The binder covers a surface of loops and adjoining helices on the Toprim domain of Streptomyces coelicolor DNA topoisomerase 1, where hydrophobic side chains lie among charged ones. It is a nanobody, and numbering runs sequentially along each chain. Every structure, gain, loss and tie described here is computed rather than measured.

Target sequence: RRLVIVESPAKAKTIKGYLGPGYVVEASVGHIRDLPSGAAEVPEKYTGEVRRLGVDVEHDFQPIYVVNADKKSQVKKLKDLLKESDELFLATDEDREGEAIAWHLQEVLKPKIPVKRMVFHEIT

Starting nanobody: QLQLVESGGGLVQAGGSLRLSCTASGSPLMMGWFRQGPGKEREFVAYIQVRSGKTYYADSVKGRFTISRDNAKNTLYLQMNSLKSEDTAVYYCAAVRDTPPAESVWGKGTRVTVSS

Modelled complex:
Amino acid sequence: RRLVIVESPAKAKTIKGYLGPGYVVEASVGHIRDLPSGAAEVPEKYTGEVRRLGVDVEHDFQPIYVVNADKKSQVKKLKDLLKESDELFLATDEDREGEAIAWHLQEVLKPKIPVKRMVFHEIT
Amino acid sequence: QLQLVESGGGLVQAGGSLRLSCTASGSPLMMGWFRQGPGKEREFVAYIQVRSGKTYYADSVKGRFTISRDNAKNTLYLQMNSLKSEDTAVYYCAAVRDTPPAESVWGKGTRVTVSS
């Protein structure tokens, strides 16, 4: 079984129409990780100034990425689908936003199966 | 590739004002200002999250400095008011790309000297 993750439900519907049996198509629904909205979202290992700021100012201005509360159920759904899959395809757009979504998906899902990019272009 | 060019540093009297600029050549996720005074370690001043517009300040500059960004020009600003001799430092622009890996990039710095 092959799991295909796209960035939106509209794209999932379209791509499902192009793919045959043996493909499960699901949307990430935008960015599954982002910068924290406030100190409450910052992981417990970060304290003091770093927690207040939501960025690691003491270590080269490194961002702190979090799975925001409204994305946790979608992450669980994707992880459950991944457990039943033999291959993962990341079918986000090739622009900056799509590449970032693909990267965050891999960091959150941590797949142990082959991962490939799948690209769908509009013909111009 | 993200590159940063700062400008606007100079000599200013205490109580005065100065505006720093930092133009980015790429697409940052977040941008900020740090500074390093004589004989001191580099310290955080302020940063902005590009997508949300949220801003954060070090306590030492809160109320006196304002960070802002012109998205069309891809330019970060630091408006510095009520300057003190303690604000004398080299000011560095920093940014992180919006495409992973999230590696930080630093400008060469612009010198600010506040005379009494």

Each round is compared with the parent sequence, the best design up to that point. All mutations are in the binder.

If we introduce Thr99→Asn and Ala102→Gly in CDR3, the third binding loop, should we expect the binder to improve? No, expect no meaningful change. Residue 99 shifts from target Arg96 to Ala100, and glycine gives up alanine's contact with target Pro63 and Tyr65. Binder Pro101 now meets target Tyr65 and Trp103, perhaps compensating. The parent sequence stays.

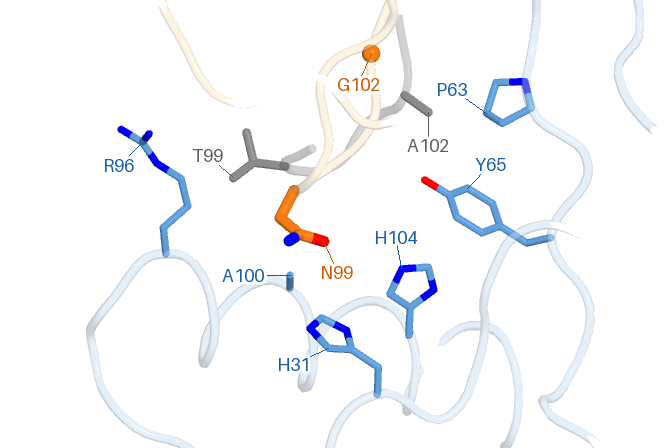
Thr99→Asn and Ala102→Gly near target Pro63, Tyr65, Arg96 and Ala100, with old side chains gray, new ones orange and target residues blue. Throughout, dashed lines are the polar contacts of just the one model drawn; only those that persist from model to model count as bonds in the text.

Is the variant with Met30→Ile in CDR1 and Ser104→Thr in CDR3 predicted to be affinity-enhancing, affinity-reducing or neutral? Affinity-enhancing, and both mutations are kept. Isoleucine holds target Val55 and Phe61 but releases Leu35 and Pro63. Threonine trades a hydrogen bond to the target's Asp60 side chain for one to Gln62, and reaches Phe61. Either change could be responsible.

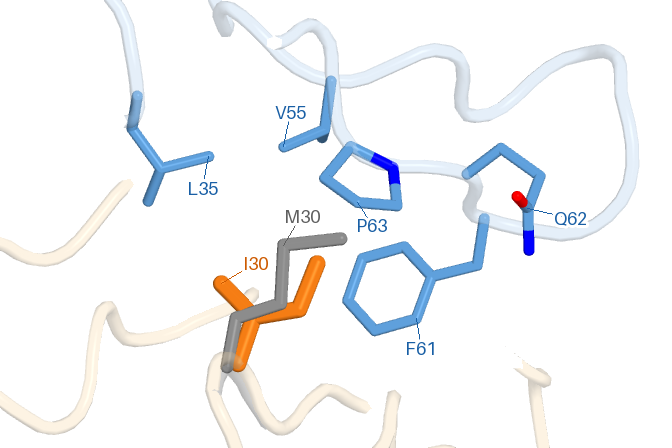
Met30→Ile beside target Leu35, Val55, Phe61 and Pro63.

True or false: with Val96→Thr and Thr104→Ser in CDR3, predicted binding falls below that of the parent sequence? False; it is better, and both carry forward. Thr96 replaces valine's nonpolar contact with target Phe61 by a hydrogen bond to its backbone, while Ser104 keeps the bonds to target Asp60 and Gln62. Binder Asp98 gains hydrogen bonds to target Tyr65 and His104, which may contribute.

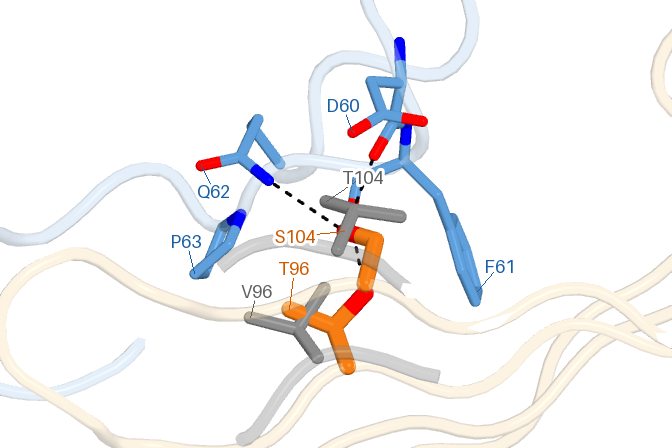
Val96→Thr and Thr104→Ser along target Asp60 to Pro63.

Do the CDR3 mutations Thr96→Ile and Pro101→Tyr sacrifice predicted binding strength? No, it improves slightly, and both are retained. Isoleucine drops the bond to the target's Phe61 backbone and rests against Gln62 as well as Pro63. Neither residue at 101 makes lasting contact, so the contacts do not clearly explain the gain.

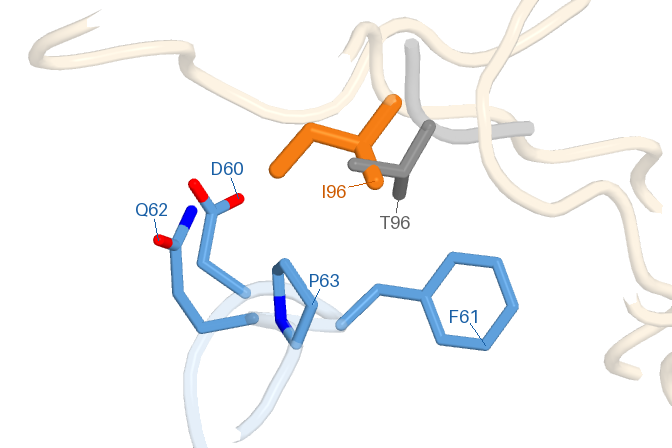
Thr96→Ile beside target Phe61, Gln62 and Pro63.

Would Asp98→His in CDR3 help or hurt the modelled interaction? It hurts greatly, so aspartate stays. Histidine still hydrogen-bonds to target His104 and adds contact with His31 and Ala100, but loses the bond to Tyr65. A small, negatively charged acceptor seems to suit this site better than a ring.

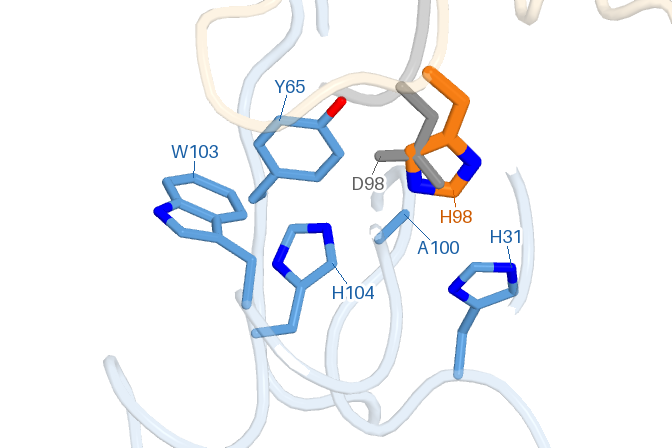
Asp98→His among target His31, Tyr65, Ala100 and His104.

If we introduce Pro100→Ile and Ser104→Tyr in CDR3, should we expect improvement? No, expect a steep decline, and neither is kept. In the parent sequence, Pro100 lies against target Trp103 and Ser104 hydrogen-bonds to target Asp60. The variant cannot be placed reliably on the target, so lost loop rigidity and crowding by tyrosine are only guesses.

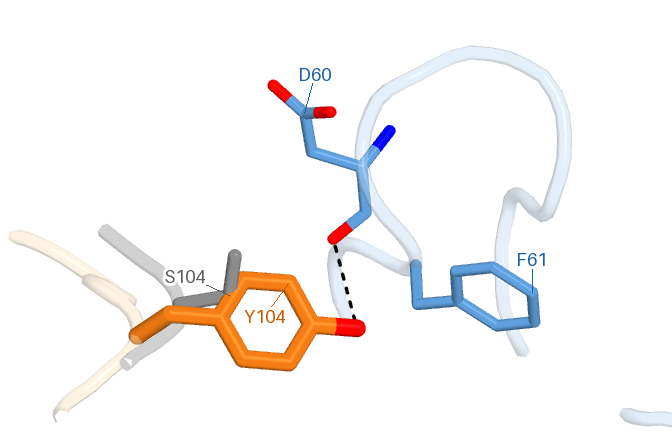
Ser104→Tyr near target Asp60 and Phe61.

How would you classify Ile96→Arg for predicted affinity: enhancing, reducing or neutral? Slightly enhancing, and it joins the parent sequence. Arginine preserves the contacts with target Gln62 and Pro63, adding a salt bridge to Asp60 and hydrogen bonds to Gln62 and the Asp60 backbone. Its long stem probably stands in for isoleucine while its charged tip finds polar partners.

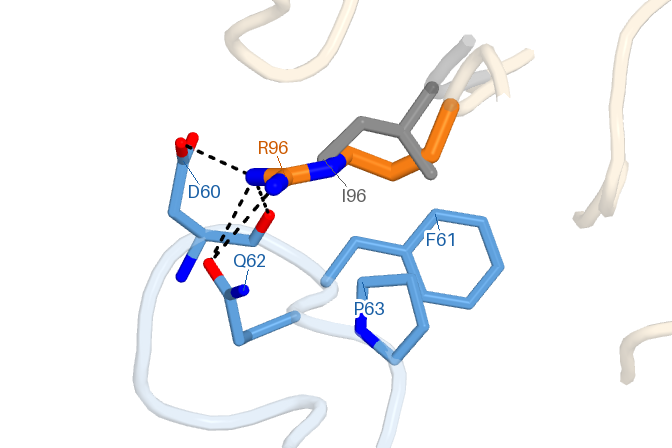
Ile96→Arg along target Asp60 to Pro63.

True or false: with Arg96→Ile and Thr99→Gly, the binder is expected to bind less well? False; it should bind about as well, and the parent sequence stands. The salt bridge to target Asp60 disappears, while residue 99 only grazes the target either way. A new salt bridge from binder Arg51 to target Glu97 may offset the loss.

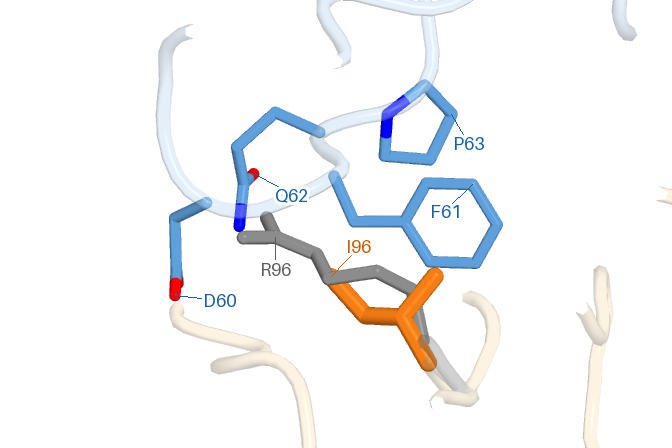
Arg96→Ile beside target Asp60, Gln62 and Pro63.

Do Arg97→Glu and Thr99→Gly in CDR3 cost any computed binding strength? No, it rises slightly, and both are adopted. Binder Arg97 puts a positive charge next to the target's Arg96, whereas glutamate forms a salt bridge with it. Gly99 only brushes the surface. Turning repulsion into attraction is a plausible cause, though the charge swap is not tested alone.

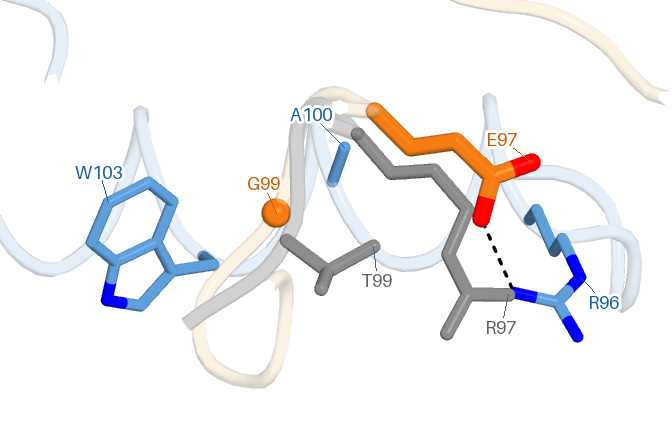
Arg97→Glu and Thr99→Gly near target Arg96, Ala100 and Trp103.

Would Ala94→Tyr, at the base of CDR3, and Glu103→Tyr, within it, help or hurt predicted binding? They hurt and are dropped. Alanine simply touches target Phe61; Tyr94 also hydrogen-bonds to the backbone there and at Asp60. However, binder Arg96 loses its salt bridge to target Asp60, possibly disturbed by the large ring. Residue 103 makes little contact in either form.

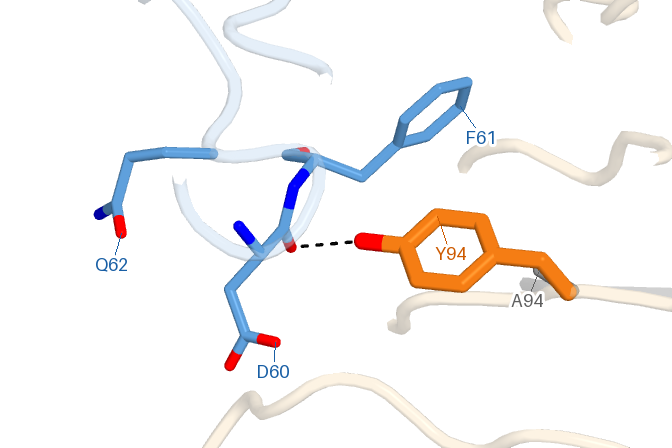
Ala94→Tyr beside target Asp60, Phe61 and Gln62.

Should we expect a better binder from Arg96→His and Gly99→Tyr? No, expect a decline, leaving the parent sequence in place. Histidine stays against target Gln62 and Pro63 but lacks arginine's bonds to Asp60. Tyrosine settles against target Tyr65, Trp103 and His104, where glycine hardly engages. The harm cannot be assigned to either mutation alone.

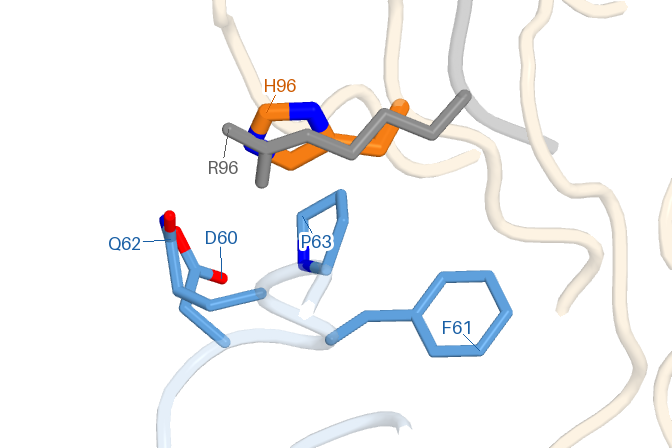
Arg96→His along target Asp60 to Pro63.

Are Tyr47→Ile and Tyr56→Trp, flanking CDR2, predicted to enhance affinity, reduce it or leave it alone? They reduce it, so both tyrosines remain. Tyr47 hydrogen-bonds to the backbone of target Leu53 and covers Leu53, Val55 and Phe61; the shorter isoleucine scarcely reaches the target. Trp56 keeps target Leu53 and adds contact with Arg52, apparently too little to compensate.

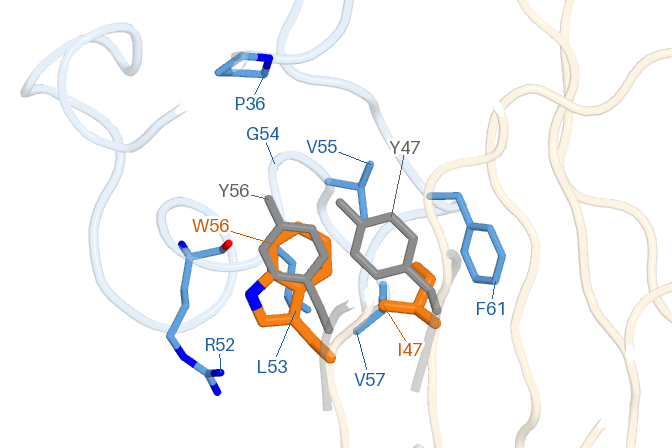
Tyr47→Ile and Tyr56→Trp near target Arg52, Leu53, Val55 and Phe61.

True or false: Arg96→Val with Ser104→Thr weakens modelled binding? False; it is about the same, and neither is adopted. Valine gives up the salt bridge to target Asp60, but both new residues touch Phe61, and binder Ile30 gains target Leu35, Val55 and Pro63. Nonpolar contact may balance the lost charge pair.

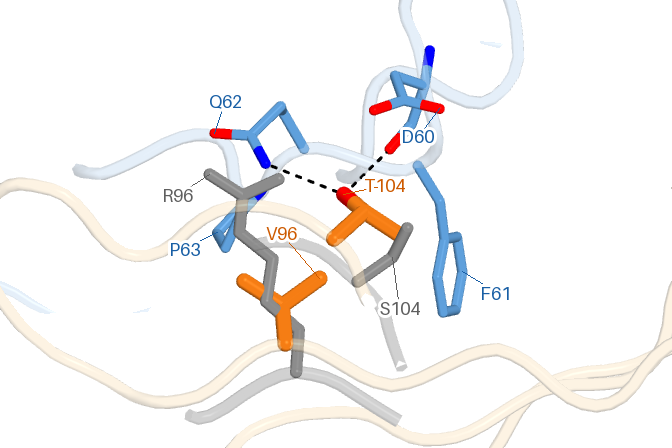
Arg96→Val and Ser104→Thr along target Asp60 to Pro63.

Do Leu29→Phe in CDR1 and Tyr47→Lys sacrifice predicted strength? Yes, a great deal, and both are discarded. Phenylalanine adds target Leu35 to leucine's Pro63 and Tyr65, and lysine keeps all of tyrosine's partners, so these contacts do not explain the fall. Burying a charge against target Leu53, Val55 and Phe61 could be costly, though Phe29 may share the blame.

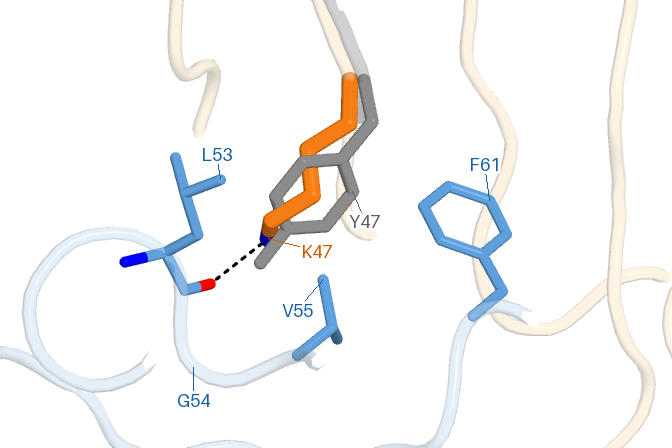
Tyr47→Lys beside target Leu53, Val55 and Phe61.

Would Arg96→Thr with Ser104→Thr help or hurt the computed interaction? Neither, really, so the parent sequence holds. Both threonines hydrogen-bond to the backbone of target Phe61, and binder Ile30 again spreads over target Leu35, Val55 and Pro63. These gains may make up for losing arginine's bonds to Asp60.

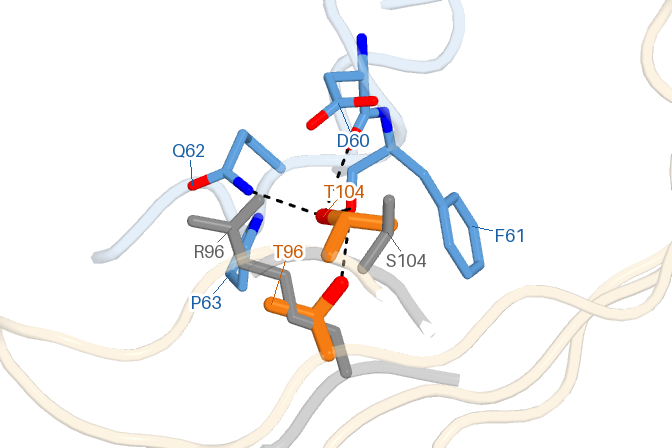
Arg96→Thr and Ser104→Thr along target Asp60 to Pro63.

If we introduce Glu103→Arg, should we expect the binder to improve? No, expect little change, and glutamate stays. Both side chains only skim target Asp60, which probably explains why reversing the charge matters so little.

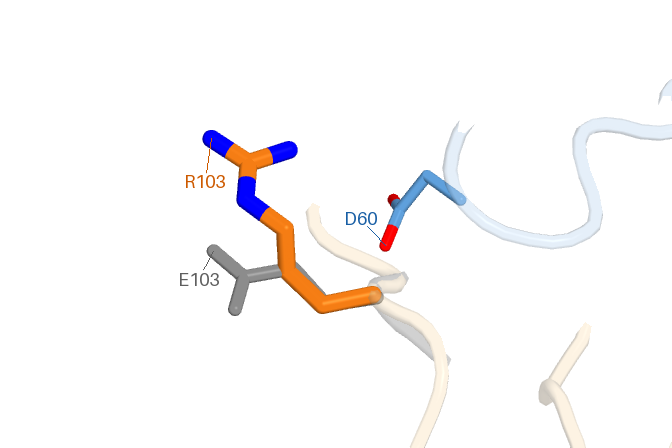
Glu103→Arg near target Asp60.

Is the variant with Asp98→Arg and Ser104→Glu predicted to be affinity-enhancing, affinity-reducing or neutral? Strongly affinity-reducing, and it is set aside. Arg98 finds a salt bridge with target Asp34 but abandons the hydrogen bonds to Tyr65 and His104. Binder Glu104 puts a negative charge beside target Asp60, which loses its salt bridge to binder Arg96. Either disruption could account for the drop.

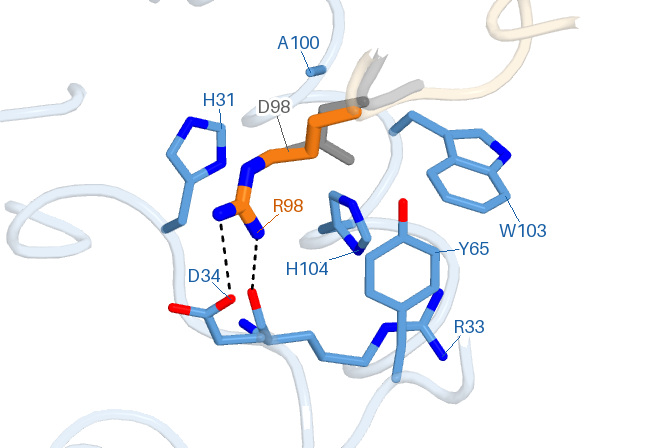
Asp98→Arg among target His31, Asp34, Tyr65 and His104.

The best design overall carries Met30→Ile, Val96→Arg, Arg97→Glu, Thr99→Gly and Pro101→Tyr. It is predicted to bind far better than the starting nanobody, with a confidently modelled interface.

Final sequence: QLQLVESGGGLVQAGGSLRLSCTASGSPLIMGWFRQGPGKEREFVAYIQVRSGKTYYADSVKGRFTISRDNAKNTLYLQMNSLKSEDTAVYYCAAREDGPYAESVWGKGTRVTVSS

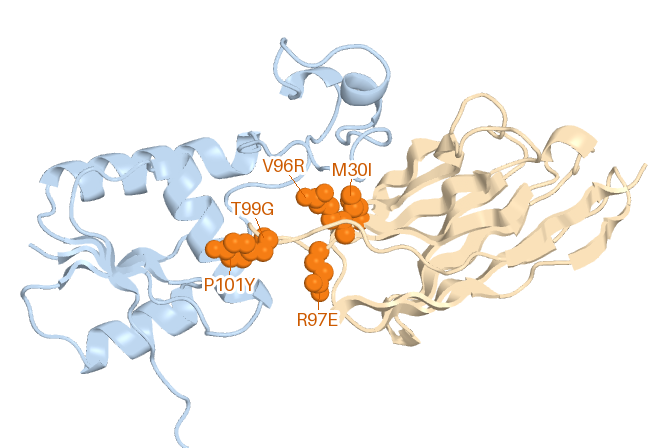
The final complex, with the target pale blue, the binder pale orange and side chains that differ from the start as orange spheres.

The predictions favor a binder that covers the target's Leu53, Val55, Val57 and Phe61 with nonpolar and aromatic side chains, here Ile30, Phe34, Phe44, Tyr47, Tyr56 and a small Ala94. Binder Leu29 extends this cover to target Pro63 and Tyr65, and Pro100 to target Trp103.

Around that patch, they favor aspartate at binder position 98 for target Tyr65 and His104, glutamate at 97 opposite target Arg96, and serine or threonine at 104 beside target Asp60. Binder position 96 is tolerant: arginine has a slight edge over isoleucine, while valine and threonine keep pace when paired with Thr104.

The clearest thing to avoid is replacing binder Asp98 with a larger, nonacidic residue. Paired mutations also argue, less directly, against losing Tyr47 or Pro100, adding bulky rings at 94, 99 or 104, and placing a negative charge at 104, next to the target's Asp60.